Side-chain edits in a minibinder directed at a bacterial Imm33-like domain

The site on this bacterial Imm33-like domain-containing protein poses a mixed chemical problem. Its strands and loops present tryptophan, histidine, proline and leucine alongside several carboxylates, so a binder must cover nonpolar surface while accommodating negative charge. All structures and effects described here come from computational prediction, and real binding may differ.

Target sequence: MTQPVLLGASRSIIDGSAEWPIHGLRHRAEGQTSGWYVWSGELSDADDFFQPWHHEHFLEQWPELAHLLDLPPGSRFLVAPGHEDHWEDPALLDV

Starting binder, 94 residues: GKYKVTLYARFEPEGGHLRENAVAIVKLASGEKLYAPLIAEKVEEIDPAFVRRAFANINYVPDDELINLVLRAVAEAADEFRRERPILTKVTLN

Predicted complex (target, then binder):
């Protein structure tokens, strides 16, 4: 079992109701988190926008996104049907 | 209008080139959504025929109103990138 084991996911990602596009970003890993945050729709600063969720459950629910979790800290992605894009955002590493 | 178009695009920092980094998301009056990747190196390549081909690849025949909204969204995205230089450019038009 590799560490870290948690990511942040918005409610719609967790309950499977998320509409495309799906976004992700990765901060540095910390404690039990990989640094990944995954969401659909408008990003929110609300304290409860992201919930902790196990990587294993994310991979089961969203197998089509599994390969993106291999991207290093500082990565972002955007996915929609027929479209997959990822890039580096160094500012993500300063937090 | 009967369409809502959201464009996501990434431009290269130099020259404002657009490379396989754009997708047009269209909400139809029915509530159905279409996802049309715009695969081009430069915004100038995206003319009405280009847009028609992009929708044909997802088995949809766009009318002139939709084509013009997509073209306007591309132009506004390029304009926003020139001014604001966002890493990811998002434009929504109704």
């Amino acid at each position: 079992m590799t560490q870290p084991v948690l990511l942040g996911a918005s409610r719609s990602i967790i309950d499977g109701s998320a509409e495309w596009p799906i976004h992700g970003l990765r901060h540095r890993a910390e404690g039990q988190t990989s640094g990944w945050y995954v969401w659909s729709g408008e990003l929110s600063d609300a304290d409860d926008f992201f919930q902790p969720w196990h990587h294993e459950h994310f991979l089961e629910q969203w197998p089509e996104l599994a390969h993106l979790l291999d991207l290093p800290p500082g990565s972002r992605f955007l996915v929609a049907p027929g479209h997959e894009d990822h890039w580096e955002d160094p500012a993500l590493l300063d937090v | 209008g009967k369409y809502k178009v959201t464009l996501y695009a990434r431009f290269e920092p130099e020259g404002g080139h657009l490379r396989e980094n754009a997708v047009a998301i269209v909400k139809l009056a029915s509530g159905e959504k279409l996802y049309a990747p715009l695969i081009a190196e430069k915004v100038e390549e995206i003319d009405p025929a280009f847009v028609r081909r992009a929708f044909a690849n997802i088995n949809y025949v766009p009318d002139d109103e939709l084509i013009n909204l997509v073209l306007r969204a591309v132009a506004e995205a390029a304009d926003e990138f020139r001014r604001e230089r966002p890493i990811l450019t998002k434009v929504t038009l109704n």

The starting binder meets the target mainly through its strands. Binder Y8 rests against target P21, H23 and L78, while binder N21, V23 and I25 meet target D85, H83 and P21, respectively. Binder Y35 lies against target W20 and P81, and the binder's loop residues I87 and L88 adjoin target W87. Salt bridges link binder R10, K33 and K90 to target D85, E19 and E42, respectively. Every edit is in the binder, and each variant is built on and compared with the current lead, initially this design.

With E20K/L88Y, predicted binding is reduced. Binder position 20, in the second strand, makes no persistent target contact with either side chain. The tyrosine at loop position 88 keeps the leucine's contact with target W87, reaches L78 and hydrogen bonds to D85. These additions do not explain the decline, which could come from either edit.

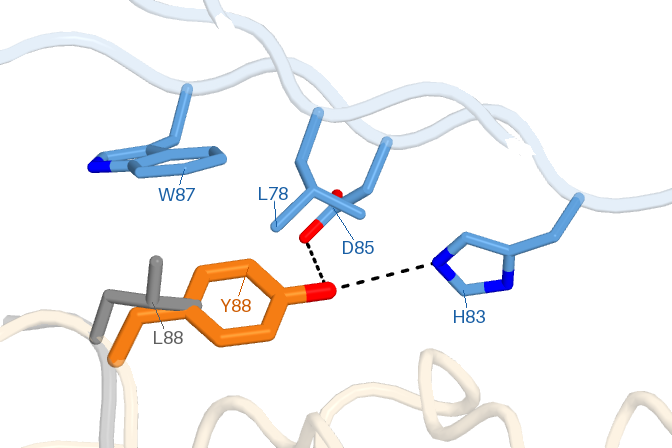
L88Y is shown near target L78, H83, D85 and W87, with the old side chain in gray, the new one in orange and target residues in blue. Each close-up shows one of several predicted models, with close polar atoms joined by dashes; the discussion ignores those that don't recur across predictions.

A22Y sharply decreases predicted affinity. This second-strand residue only grazes target H83 as either alanine or tyrosine, although binder Y35 gains contact with target A80. The large ring adds no interface of its own and may be difficult to accommodate.

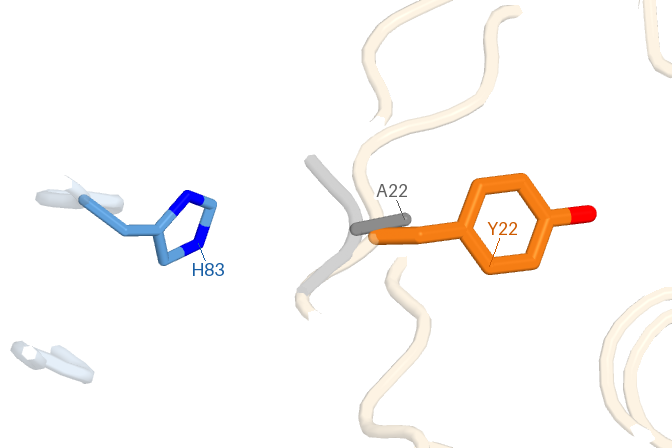
A22Y is shown beside target H83.

For R10L, predicted binding is greatly reduced. The arginine, in the first strand, both pairs with target D85 and lies against W87. Leucine retains the tryptophan contact but cannot form the salt bridge, and a new hydrogen bond from binder N21 to target H83 does not compensate. The positive charge therefore appears important.

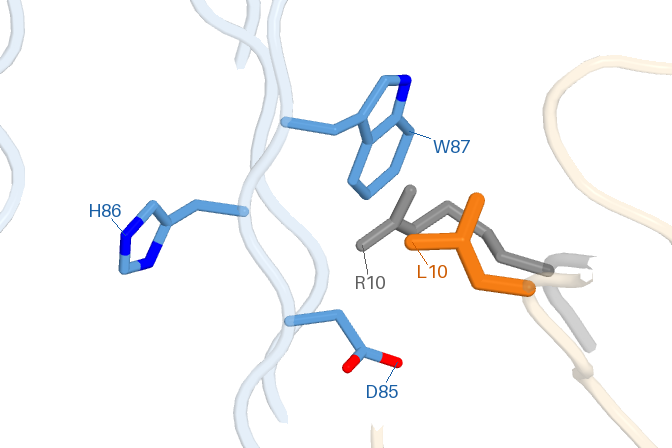
R10L is shown with target D85, H86 and W87.

R10D/E20R produces a large decrease in predicted affinity, and the binder can no longer be placed reliably on the target. Aspartate at binder position 10 would set a like charge near target D85. That is a plausible cause, although the effect of E20R cannot be separated from it.

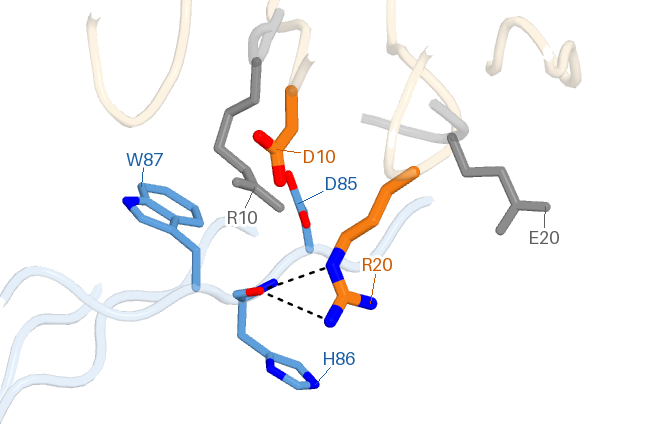
R10D/E20R is shown with target D85, H86 and W87.

With I87P, predicted binding is improved. The loop isoleucine lies against target W87 and D89, whereas proline only brushes these residues and R76. Its neighbor, binder L88, now reaches target L78. Because proline restricts the backbone, the benefit may come from a better-shaped loop. This variant becomes the current lead.

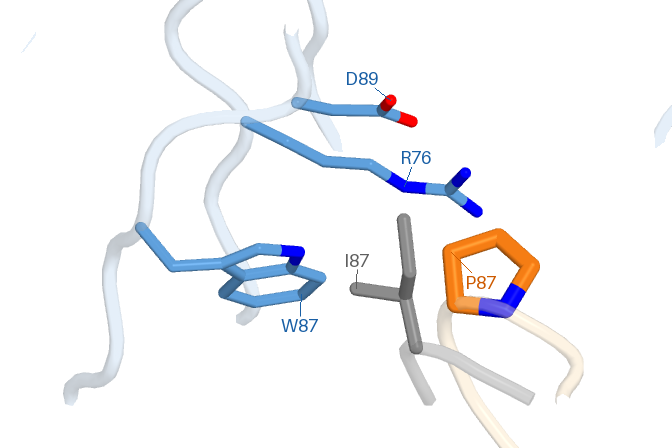
I87P is shown near target R76, W87 and D89.

V61E leaves predicted binding essentially unchanged. Neither valine nor glutamate at this binder loop position maintains contact with the target, consistent with the neutral result. The current lead keeps valine.

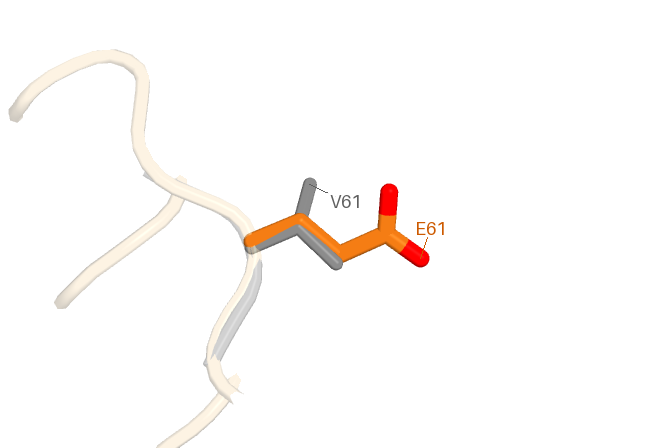
V61E is shown, with no target residue close enough to be drawn.

Predicted affinity decreases steeply with A22T. Threonine, like alanine, only skims target H83. Binder N21 gains a backbone hydrogen bond with H83, while binder L88 loses contact with target L78. Since even this modest enlargement is costly, position 22 may have little room to spare.

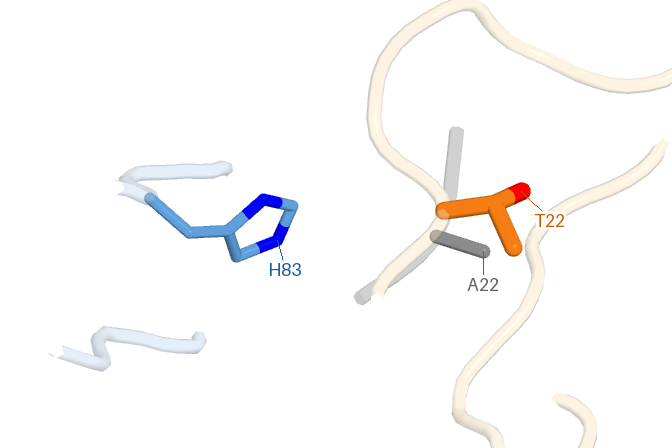
A22T is shown beside target H83.

I25F greatly reduces predicted binding. Isoleucine in the second strand rests on target P21, and phenylalanine extends that contact to W20 and A80. The wider coverage does not account for the loss. One possibility is that the ring crowds a patch already served by binder Y35.

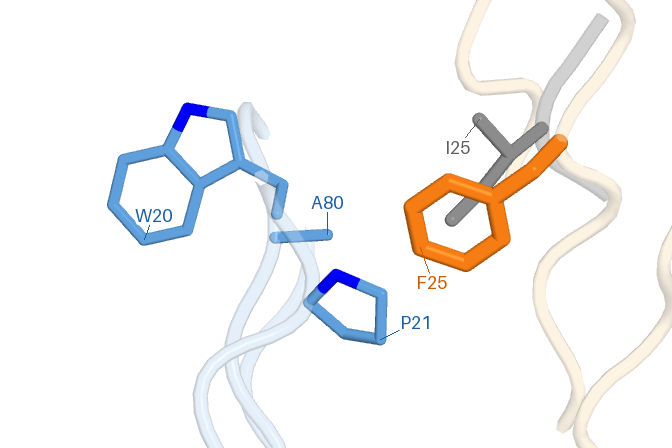
I25F is shown with target W20, P21 and A80.

N21D brings a large decrease in predicted affinity, with no dependable binding arrangement. In the current lead, this second-strand asparagine lies against target D85 and hydrogen bonds to it. Aspartate has nearly the same shape but replaces the hydrogen-donating amide with a negative charge, which probably repels the target carboxylate.

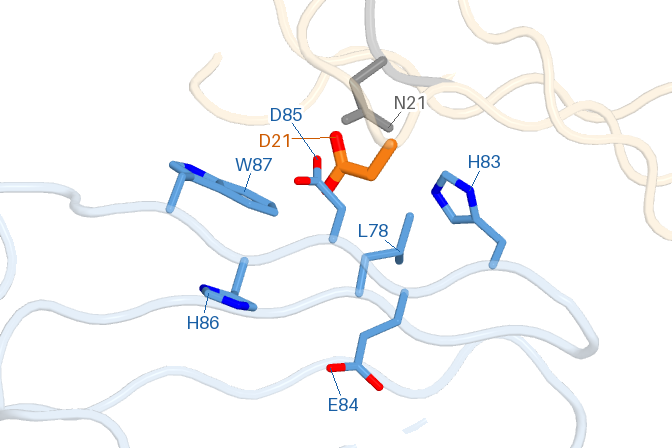
N21D is laid onto the earlier design's pose, near target H83, E84, D85 and W87.

With V23H, predicted binding is much reduced, and the binder's placement becomes uncertain. The valine offers target H83 a compact nonpolar surface from the second strand. A larger, polar imidazole may fit that space poorly, though there is no reliable structure in which to check this.

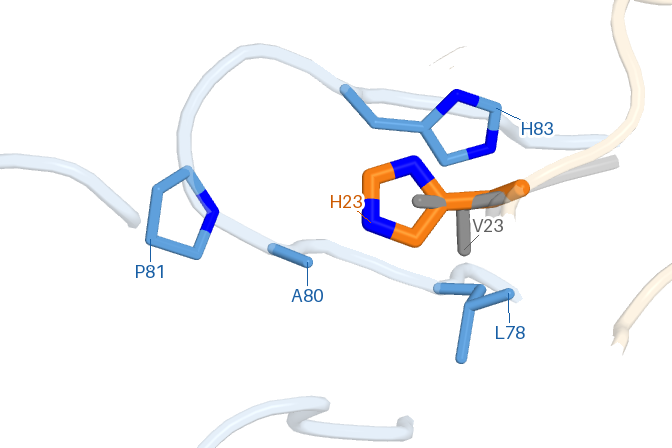
V23H is shown with target L78, A80, P81 and H83.

E20L/K27E increases predicted affinity. Neither second-strand position holds a steady target contact before or after, and binder L88 loses its contact with target L78, so the contacts leave the gain unexplained. An effect on the binder's own sheet is possible, but neither edit can be credited alone. Both join I87P in the current lead.

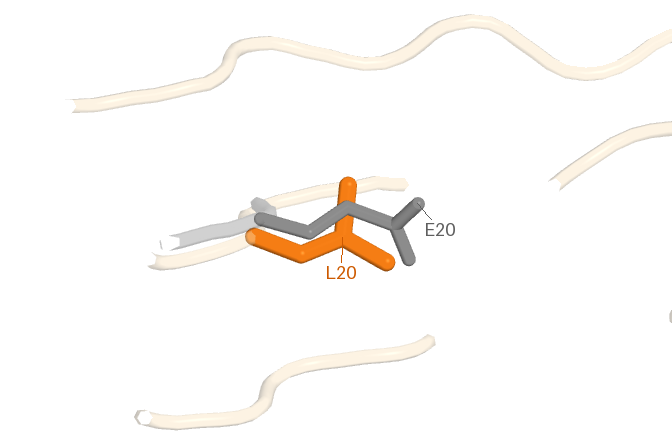
E20L is shown, with no target residue close enough to be drawn.

Y35W reduces predicted binding. In the third strand, tryptophan meets the same target residues as tyrosine, namely W20, A80 and P81. Elsewhere, binder P87 settles against target R76 and gains a backbone hydrogen bond with W87. The larger ring reaches no new partner, and the contacts offer no clear cause for the decline.

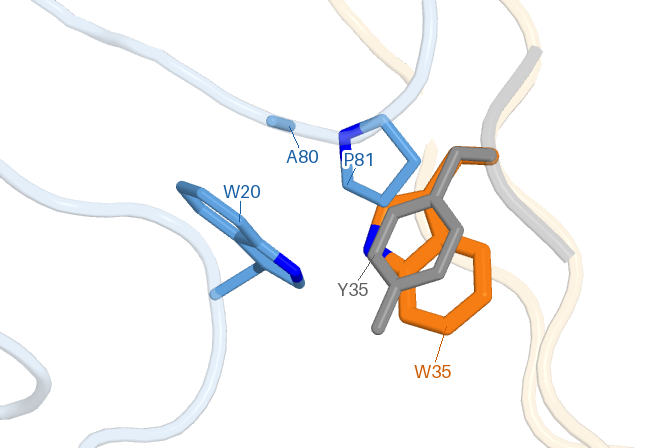
Y35W is shown with target W20, A80 and P81.

For V23H/P37Y, predicted affinity decreases sharply. The new histidine reaches target L78 and A80 as well as H83. In the third strand, where proline only brushes target G82 and H83, tyrosine spans A80 through H83 and hydrogen bonds to the P81 backbone. Binder I39 also gains contact with target H83, and binder P87 with target R76. However, binder N21 trades its hydrogen bond to target D85 for one to H83, and binder Y35 loses target A80. The added bulk may displace useful interactions, but V23H is unfavorable by itself, so the role of P37Y is unresolved.

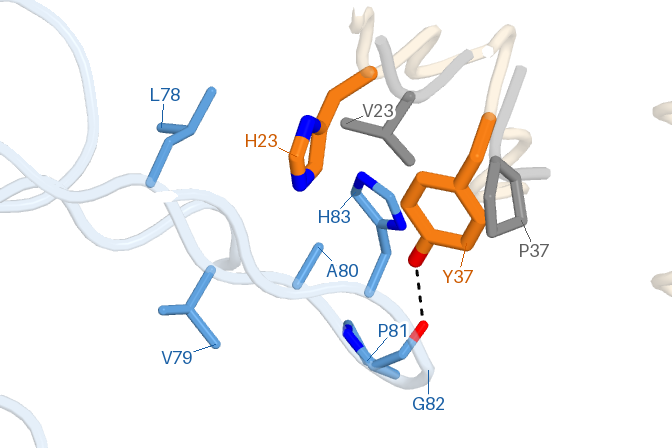
V23H/P37Y is shown with target L78, A80, P81, G82 and H83.

Predicted binding is effectively unchanged by F81Y. This position in the binder's second helix has no lasting target contact with or without the hydroxyl. Binder Y35 loses contact with target A80 at no evident cost, and the edit is not carried forward.

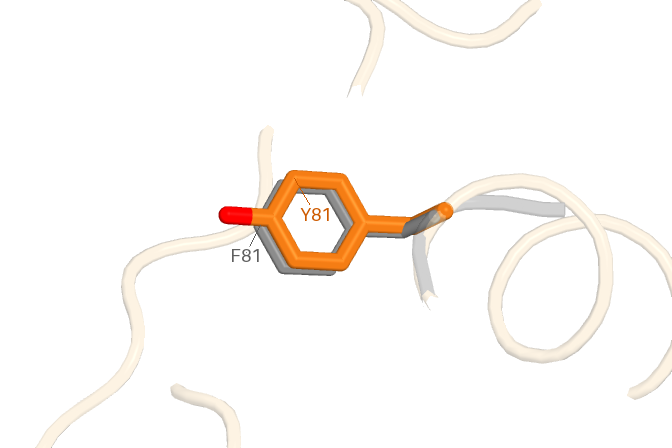
F81Y is shown, with no target residue close enough to be drawn.

With A22E, predicted affinity decreases. Where alanine only grazes target H83, glutamate hydrogen bonds to it and reaches L78 and D85. This brings two negative charges together, and binder N21 loses both its hydrogen bond and its packing with target D85. Repulsion may contribute, but the losses with tyrosine and threonine suggest a broader preference for a small residue here.

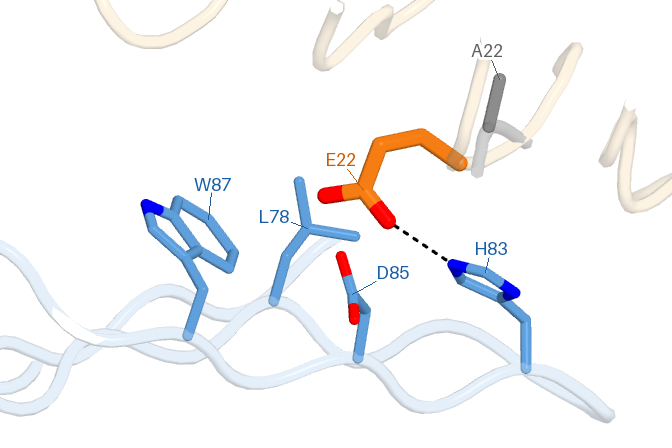
A22E is shown with target L78, H83, D85 and W87.

Y35L/L88F greatly reduces predicted binding and yields no trustworthy arrangement of the complex. It removes the binder ring that covers target W20, A80 and P81 and enlarges the loop residue beside target W87. Either change could disturb the fit, and neither is tested alone.

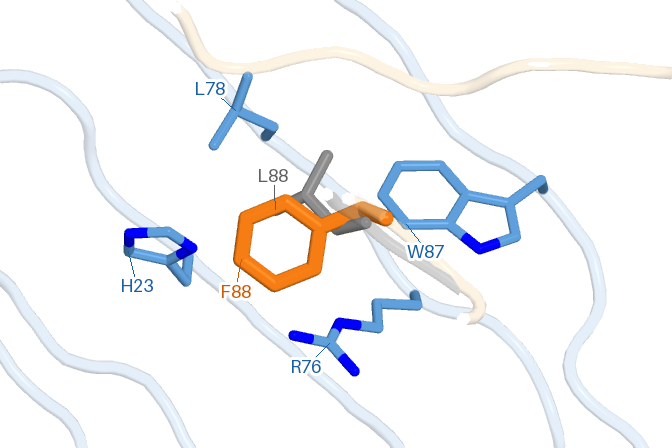
L88F is laid onto the earlier design's pose, near target H23, R76, L78 and W87.

The best design overall is E20L/K27E/I87P. Its predicted binding is much improved over the start, and its interface is modelled with confidence.

Final binder sequence: GKYKVTLYARFEPEGGHLRLNAVAIVELASGEKLYAPLIAEKVEEIDPAFVRRAFANINYVPDDELINLVLRAVAEAADEFRRERPPLTKVTLN

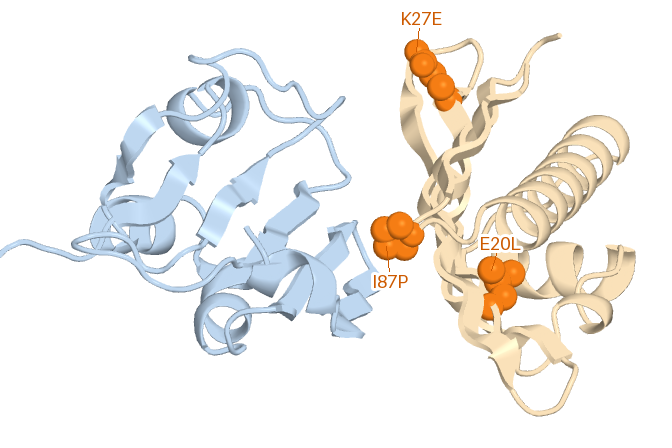
The final complex is shown with the target in pale blue, the binder in pale orange and the side chains that differ from the start as orange spheres.

For this target, the predictions favor a binder that meets D85 with a positive charge at position 10 and a neutral hydrogen-bond donor at 21, supplied here by arginine and asparagine. They also favor compact nonpolar residues, with binder V23 against target H83 and binder I25 against target P21, and tyrosine at binder position 35 over target W20, A80 and P81. Binder L88 against target W87 is retained, although its replacements appear only in paired edits. Binder Y8 and the salt bridges from binder K33 and K90 to target E19 and E42 also form part of the interface, but their importance is untested.

Around this core, the predictions favor alanine at binder position 22, proline at 87, and L20 together with E27. They argue against negative charge near target D85 and against larger side chains at binder positions 22, 23, 25 and 35, even when those side chains touch more of the target.